# Fitting a nanobody to a bacterial dihydrofolate reductase

The target is dihydrofolate reductase from Bacillales, an enzyme that supplies the reduced folate cells need to make DNA building blocks. The binding site spans a helix, neighbouring strands and nearby loops, and it mixes nonpolar patches with charged side chains. Our binder is a 122-residue nanobody. All structures and binding effects here are model predictions, so experiments might tell a different story.

Target sequence: MKYNITLIAAIGKNREIGKDNQLLWKLPADMAYFRRTTMGNPILMGRKTFESFGAKALPGRENVVLTTNRTYQAADSVVVHSVEEAMDRFGDKHLYVIGGAEIYRQLLPYAGTVLLTEIDAVFHEADTFFPPLTPEEWTLNESVKGEHNEKNPYDYNFNTYLRIS

Starting nanobody: QVQLQESGGGLVQAGGSLRLSCAVSGSGYLIFAMDWYRQAPGKQRELVASLSLGRRPDYADSVKGRFTITRDNAKNTVYLQMNSLKPEDTAVYYCHAEATAYSDLTKPEYYWGQGTQVTVSS

Backbone model:
């Protein structure tokens, strides 16, 4: 792959990622994994995802906001207006795509790796979903079971998918 | 508490191979990275190989192409396959982990094994 692009997400059993720009679960272990994994690298997100963080840049990472609104301003962040612009400016770095659903869909064709925390539960209220990974294009390279406990009240795995090329 | 126990060290002729193992025990931790370090007599401890969750393995230039780090999550064990060994690979090899307790996911913790001796004769 010409670019080093990784999608990172947590999803329910039917690829649920959220409702009304909010997660459907509380899973602190996944937040710890997300922070540790992305730290020190650029993170690419849509406007709605940036706003769900309170329109504040996540610390320790170069925050990149993709929007078609050419006058959008994002504090302590880089605003880009196309996937091509994002890849041109950050393509020589390890770029993590962190959502939402439309941004995942647009960047998936360029990604070599997808990191999915797969929660073994169905979230019927979901209105947004992660794009499907076809087995012809993606192989499960590693799966690490997370701990089910009072603060993390689900069965879940940290899964690494690599593009079959 | 995470506990790390290395094994597989020993004496080997130059050009030979060894596989080191690091058994990981303890519950209640999310392990972010498993690493191998080495320390030769009179030298500082140096990173040899690193395997972070969700990332490709990374290697010191001096071992790249000769050493391979792998993890068997079912056995909770990390391996270092060392091929084409040279006398300059002689060192004590240490397993290292970066982890966080599920009880306090904001605080990284670091663990070391006791080390295993690798001696490469010419």
């Amino acid at each position: 792959m010409k670019y080093n692009i990784t999608l990172i997400a947590a999803i329910g059993k039917n690829r649920e990622i959220g409702k009304d720009n909010q997660l459907l679960w509380k899973l602190p272990a996944d937040m710890a994994y997300f922070r540790r994994t992305t730290m020190g690298n650029p993170i690419l997100m849509g406007r709605k995802t940036f706003e769900s963080f309170g329109a504040k840049a996540l610390p320790g990472r170069e925050n990149v906001v993709l929007t078609t609104n050419r006058t959008y301003q994002a504090a302590d962040s880089v605003v880009v207006h196309s996937v091509e612009e994002a890849m041109d400016r950050f393509g020589d770095k390890h770029l993590y795509v962190i959502g939402g659903a439309e941004i995942y869909r647009q960047l998936l064709p360029y990604a070599g790796t997808v990191l999915l925390t797969e929660i073994d539960a169905v979230f019927h209220e979901a209105d947004t979903f992660f794009p499907p990974l076809t087995p012809e294009e993606w192989t499960l390279n590693e799966s690490v079971k997370g701990e089910h406990n009072e603060k993390n009240p689900y069965d879940y795995n940290f899964n690494t998918y690599l593009r079959i090329s | 508490q995470v506990q790390l126990q290395e094994s597989g060290g020993g004496l080997v002729q130059a050009g030979g191979s060894l596989r080191l193992s690091c058994a990981v025990s303890g519950s209640g931790y999310l392990i972010f990275a498993m690493d191998w370090y080495r320390q030769a007599p009179g030298k500082q401890r140096e990173l040899v190989a690193s395997l972070s969750l969700g990332r490709r393995p990374d290697y010191a230039d001096s071992v790249k192409g000769r050493f391979t780090i792998t993890r068997d999550n079912a056995k909770n064990t990390v391996y270092l396959q060392m091929n084409s060994l040279k006398p300059e690979d002689t060192a004590v090899y240490y397993c290292h982990a970066e982890a966080t307790a599920y009880s306090d996911l904001t605080k990284p913790e670091y663990y070391w094994g006791q080390g295993t001796q690798v001696t490469v004769s010419s």

Residues are numbered sequentially along each chain, without a special antibody scheme.

At the start, the nanobody meets the target's helix through Phe32 in its first binding loop, CDR1, and through Glu98, Tyr102 and Leu105 in CDR3. Its Leu30 and Leu53 lie against the target's strands, and its Arg55 reaches target Thr37 and Tyr96. From the nanobody's framework, Arg71 forms a salt bridge and Asn73 a hydrogen bond with target Glu142.

## Round 1: L53P

Q: Does L53P bring about stronger binding than the starting design has?

A: No, predicted binding weakens. Leu53, in CDR2, rests against the target's Tyr33, Val144 and Phe158. Proline keeps only Tyr33, the pose shifts, and the binder's Arg55 loses its hydrogen bonds to target Tyr96 and the Thr37 backbone. Proline is shorter and constrains the backbone, so it probably both underfills this nonpolar patch and disturbs the loop. Leucine stays.

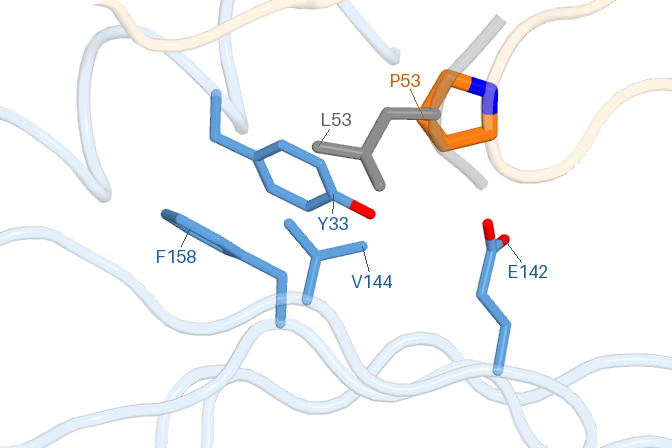
L53P beside target Tyr33, Val144 and Phe158, with the old side chain in gray, the new one in orange and target residues in blue. Here and below, any dashes link polar atoms that lie close in one sampled model; the text follows the consensus of the predictions, so the two can differ.

## Round 2: L30F

Q: Would the L30F variant bind the target less well than the starting design?

A: Yes, far less well, according to the model. Leu30, in CDR1, leans on target Phe158. Pairing two aromatic rings sounds attractive, but with phenylalanine the model finds no convincing way to dock the nanobody. The rigid ring may not fit where leucine does, and the mutation is dropped.

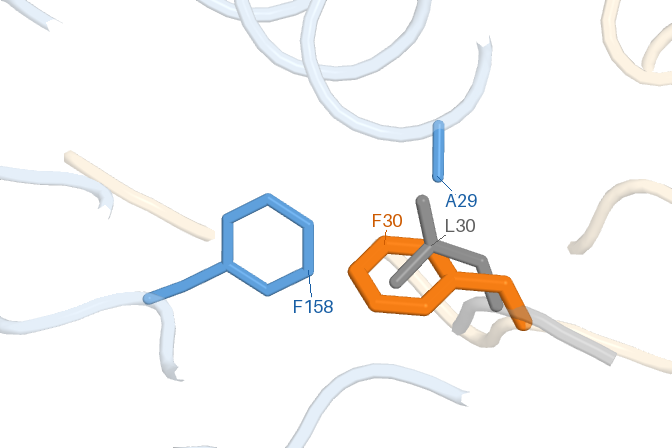
L30F with target Ala29 and Phe158.

## Round 3: L30M

Q: Is L30M likely to strengthen binding?

A: No, it is predicted to weaken it. Methionine keeps leucine's contact with target Phe158 and also reaches Ala29, so the contacts alone don't explain the decline. Perhaps the branched leucine fits more snugly than a flexible, straight chain. Leu30 remains.

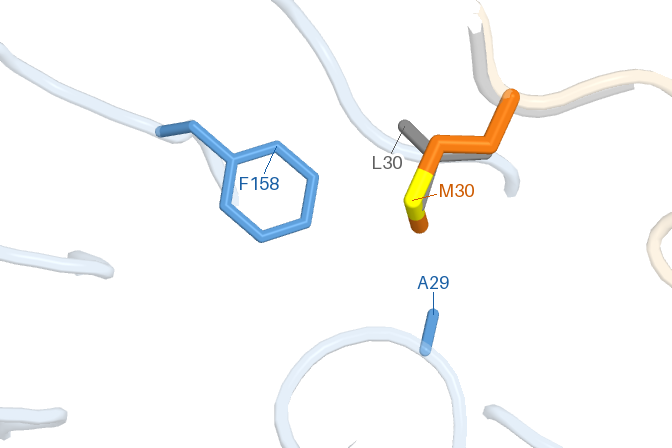
L30M near target Ala29 and Phe158.

## Round 4: R55T

Q: Could R55T cost the binder some of its grip on the target?

A: Yes, the predicted grip loosens drastically. Arg55 extends from CDR2 to make hydrogen bonds with target Tyr96 and the backbone of Thr37. With threonine there is no reliable pose. It can form hydrogen bonds too, but is probably too short to reach these partners, and it is not kept.

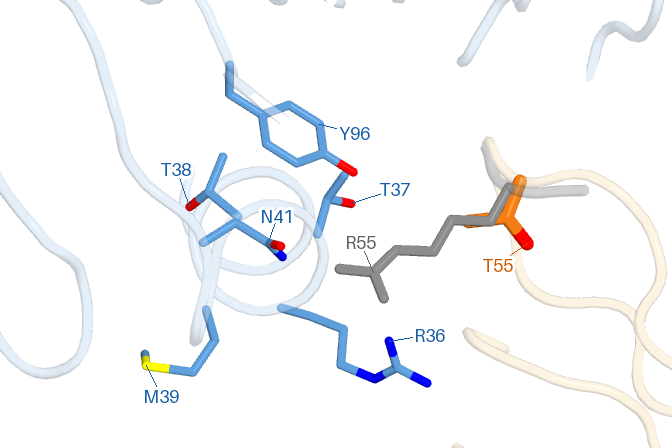
R55T with target Arg36, Thr37, Asn41 and Tyr96.

## Round 5: R55H

Q: Compare the R55H variant with the starting design: which binds the target more tightly?

A: The starting design does, in the prediction. Histidine preserves the hydrogen bond to target Tyr96 but misses the Thr37 backbone. It does less harm than threonine, which suggests that reach matters here, although arginine's charge could also contribute. Arg55 stays.

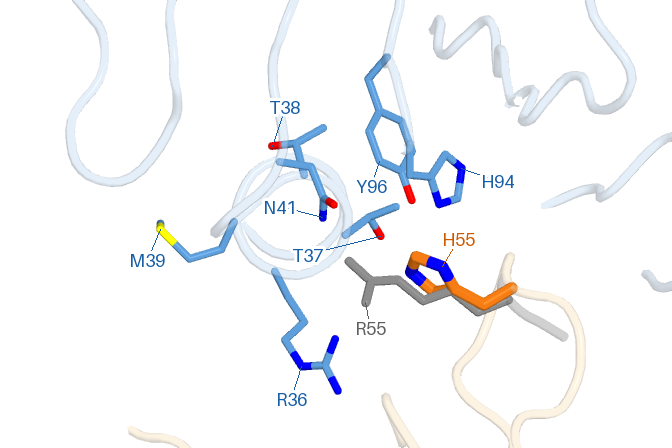
R55H with target Thr37, His94 and Tyr96.

## Round 6: F32M

Q: What happens to binding when the nanobody carries F32M?

A: Predicted binding stays about level. The binder's Phe32, in CDR1, lies across Ala32, Tyr33 and Arg36 of the target helix. Methionine gives up Tyr33 but holds the others, while the binder's Ser52 gains a hydrogen bond to Arg36. The loss and gain may offset each other. With no clear advantage to switching, phenylalanine is retained.

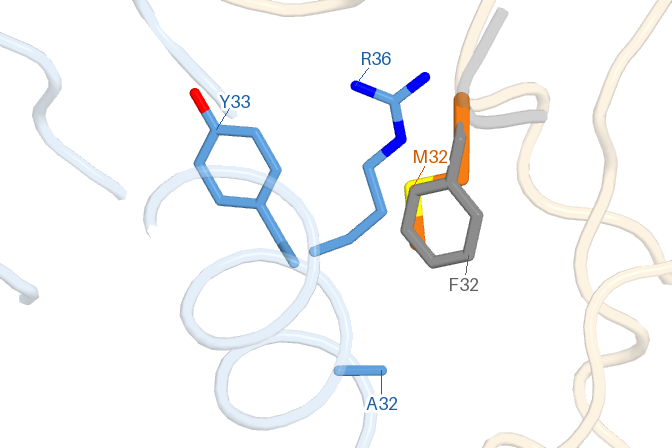
F32M against target Ala32, Tyr33 and Arg36.

## Round 7: L105V

Q: Does L105V give stronger binding than the starting design?

A: Yes, stronger binding is predicted. Leu105, in CDR3, covers target Pro28, Ala29 and Ala32, and the smaller valine touches the same residues. Meanwhile the binder's Tyr102 picks up a contact with target Gly146. A compact side chain plausibly lets CDR3 settle more comfortably against this nonpolar stretch of helix. The L105V variant becomes the best design so far.

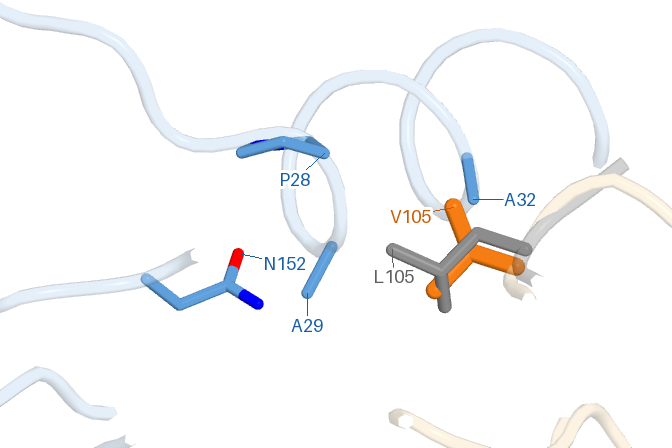
L105V against target Pro28, Ala29 and Ala32.

## Round 8: S52R

Q: Would adding S52R make the nanobody bind less well than the best design so far?

A: No, it is expected to bind better. Ser52, in CDR2, only grazes target Arg36, and the new arginine has no consistent contact with the target in this model. The binder's Arg55, however, no longer sits close to Arg36. Separating those positive charges could help, but that is an indirect and uncertain explanation. S52R is carried forward alongside L105V.

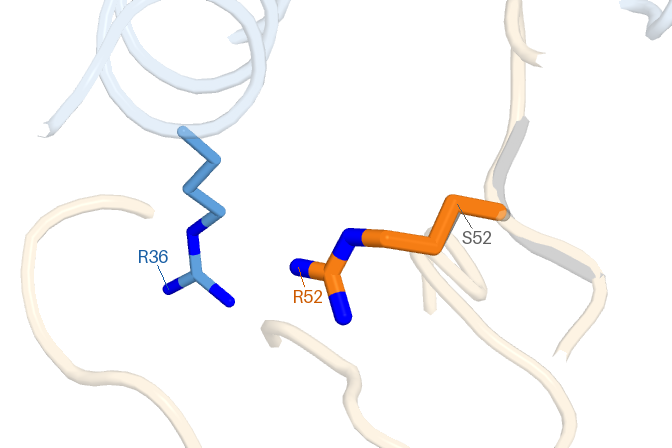
S52R near target Arg36.

## Round 9: Y102S

Q: Is Y102S likely to strengthen binding?

A: No, the model has it weakening sharply. Tyr102, in CDR3, nestles against target Ala29, Gly146 and Glu147 and forms a hydrogen bond to the Glu147 backbone, linking the helix to a loop. With serine, the docking becomes uncertain. Serine has a hydroxyl too, but probably cannot span this gap without the ring. Tyrosine stays.

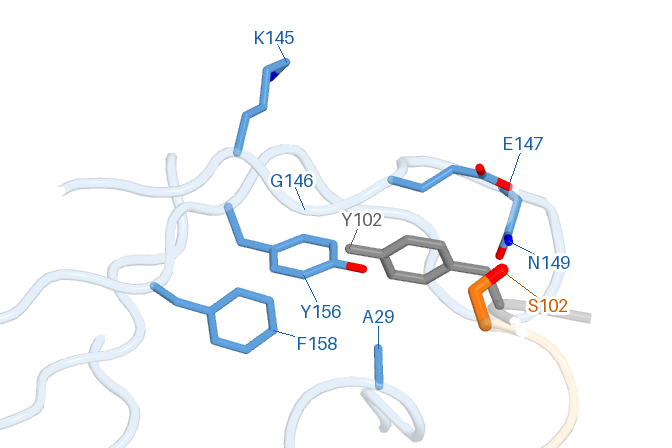
Y102S with target Ala29, Gly146 and Glu147.

## Round 10: E98A

Q: Could E98A cost the binder some of its hold on the target?

A: Yes, a great deal of it, by the model's estimate. Glu98, in CDR3, forms a salt bridge with target Arg36. Alanine has neither the charge nor the length to do so, and the variant has no dependable pose. The charge pair looks like an anchor for the interface, and Glu98 is kept.

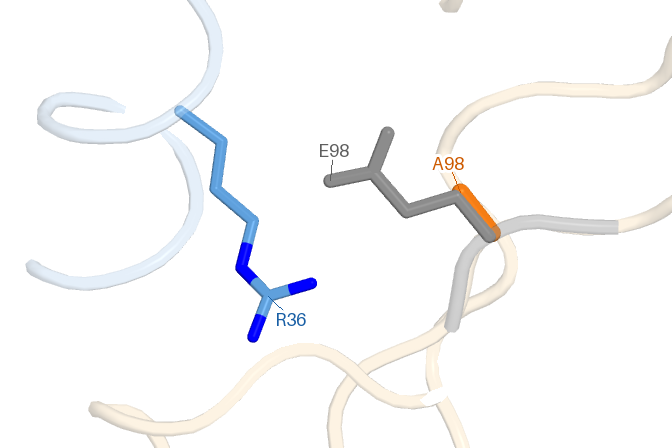
E98A opposite target Arg36.

## Round 11: T100I

Q: Between the T100I variant and the best design so far, which binds the target more tightly?

A: The T100I variant, as modelled. Thr100, in CDR3, makes no lasting contact with the target, whereas isoleucine reaches target Ala32. Trading a hydroxyl for a larger hydrocarbon group seems to suit that nonpolar spot. The gain comes even though the binder's Arg55 loses its hydrogen bond to the Thr37 backbone, so that bond appears dispensable here. The best design so far is now S52R/T100I/L105V.

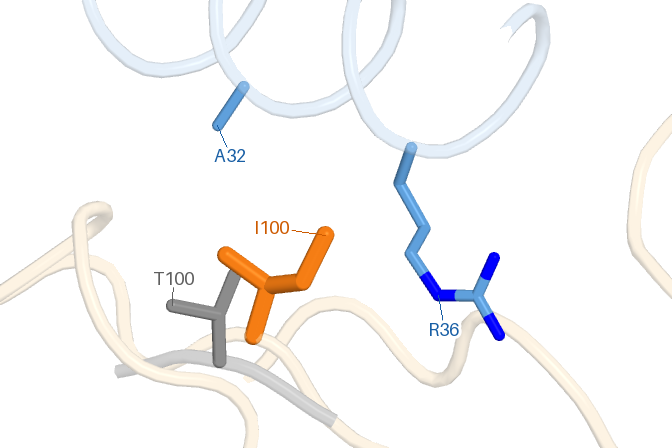
T100I beside target Ala32 and Arg36.

## Round 12: Y102K

Q: What happens to binding when the nanobody also carries Y102K?

A: Predicted binding deteriorates severely. Lysine is long and might in principle pair with target Glu147, yet no credible pose emerges. Tyrosine bonds to that residue's backbone and lays a flat ring against Ala29 and Gly146, an arrangement that a flexible, charged chain probably cannot copy. The mutation is set aside.

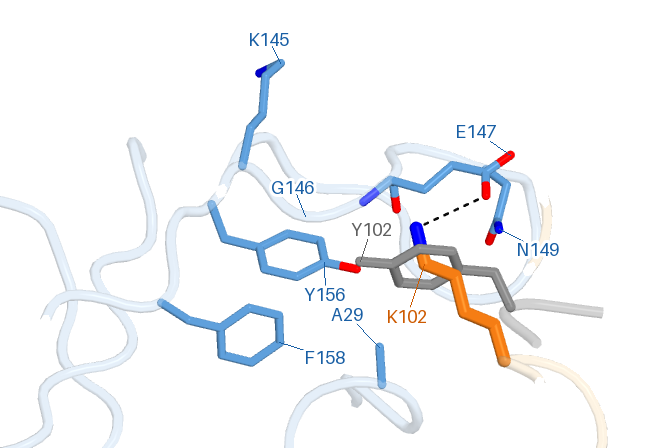
Y102K with target Ala29, Gly146 and Glu147.

## Round 13: Y102N

Q: Does Y102N yield stronger binding than the best design so far?

A: No, computed binding is much weaker. Asparagine can donate a hydrogen bond, but it lacks the length and broad surface that tyrosine brings to target Ala29, Gly146 and Glu147. Again the model cannot place the nanobody with confidence. Taken with serine and lysine, this suggests that a polar tip is not enough, and Tyr102 remains.

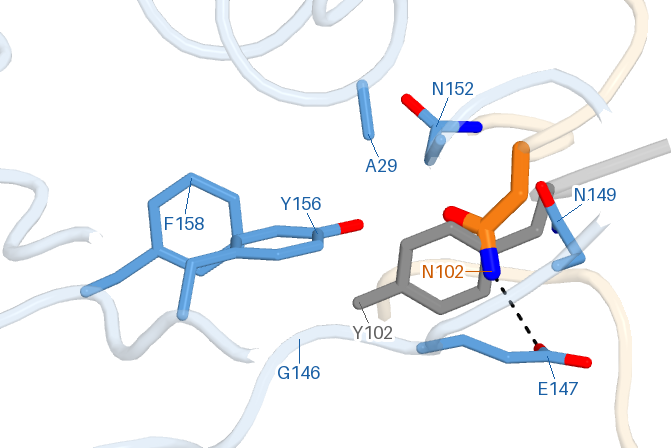
Y102N with target Ala29, Gly146 and Glu147.

## Round 14: E98Y

Q: Would the E98Y variant bind less well than the best design so far?

A: Yes, it is predicted to bind far less well. Glu98 both rests against target Arg36 and pairs with its charge. An aromatic ring can stack on arginine, but tyrosine gives no trustworthy pose here. Since a small and a large neutral residue both fare badly, the negative charge is probably what matters. Glutamate stays.

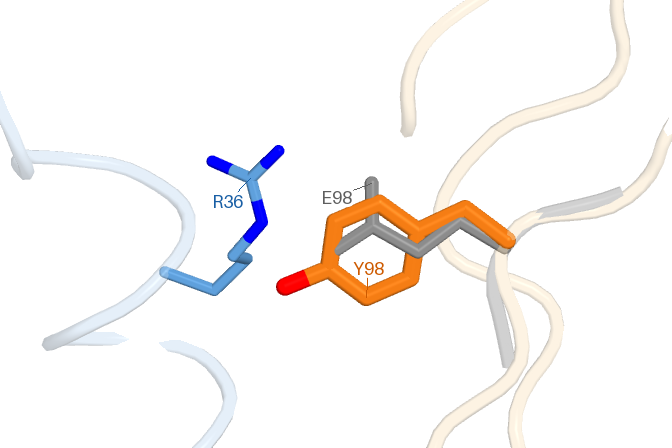
E98Y opposite target Arg36.

## Round 15: I100V

Q: Is I100V likely to strengthen binding?

A: No, it looks neutral in the prediction. The shorter valine loses isoleucine's steady contact with target Ala32, but the binder's Phe32 takes up contact there while letting go of target Thr37. That rearrangement may compensate. Valine is about the size of the original threonine, so the benefit in round 11 may owe more to nonpolar character than to reach. Ile100 is retained.

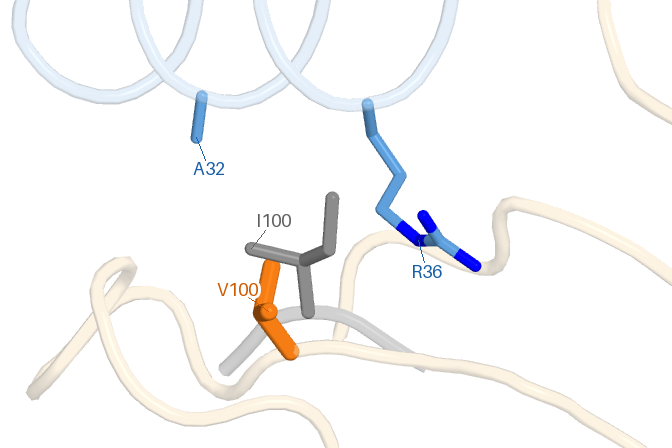
I100V beside target Ala32 and Arg36.

## Round 16: L30Y

Q: Could L30Y loosen the binder's grip on the target?

A: Yes, the modelled grip loosens greatly. By now the binder's Leu30 touches target Tyr33 as well as Phe158. Tyrosine, like phenylalanine before it, leaves the docking unresolved, which supports the idea that an aromatic ring is too bulky for this spot. Leucine is kept.

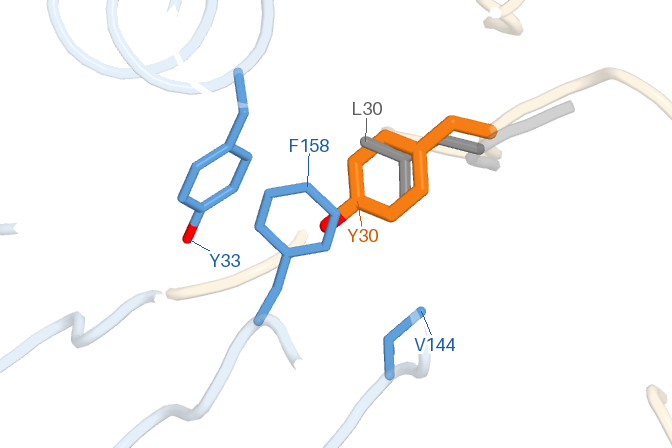
L30Y with target Tyr33, Val144 and Phe158.

## The resulting design

The best design overall is S52R/T100I/L105V. It is predicted to bind far better than the starting nanobody, and its interface is modelled with confidence.

Final nanobody: QVQLQESGGGLVQAGGSLRLSCAVSGSGYLIFAMDWYRQAPGKQRELVASLRLGRRPDYADSVKGRFTITRDNAKNTVYLQMNSLKPEDTAVYYCHAEAIAYSDVTKPEYYWGQGTQVTVSS

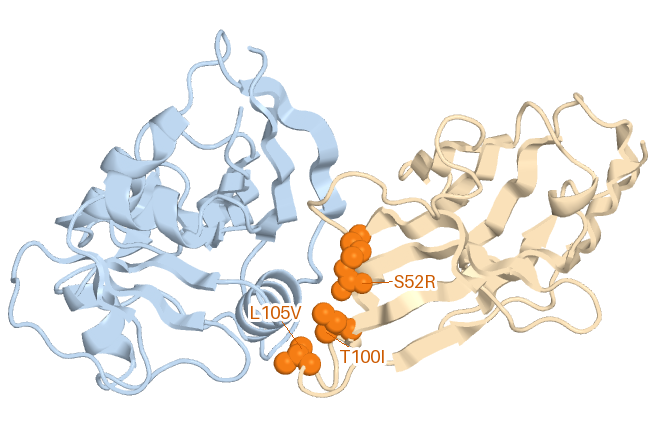
The whole final complex, with the target in pale blue, the binder in pale orange and the side chains that differ from the start as orange spheres.

## What this target wants from a binder

The predictions favor a nanobody anchored through CDR3, with glutamate at position 98 to pair with target Arg36 and tyrosine at 102 to bridge target Ala29 and the Gly146–Glu147 loop. Over the helix patch of Pro28, Ala29 and Ala32, they favor modest, branched nonpolar side chains: valine at binder position 105 and isoleucine or valine at 100.

Around target Tyr33, Val144 and Phe158, leucine is preferred at binder positions 30 and 53, while position 32 accepts phenylalanine or methionine against the helix. Arginine is the best residue tried at 55, though in the final model it rests on target His94 instead of making its original hydrogen bonds. Arginine is also favored at 52 for unclear reasons, since it ends up near the like charge of target Arg36. The framework's Arg71 and Asn73 still hold target Glu142, but their importance is untested.

The changes to avoid in the binder, on these predictions, are aromatic rings or methionine at 30, proline at 53, shorter side chains at 55, loss of the negative charge at 98, and trading the ring at 102 for a small polar or charged group.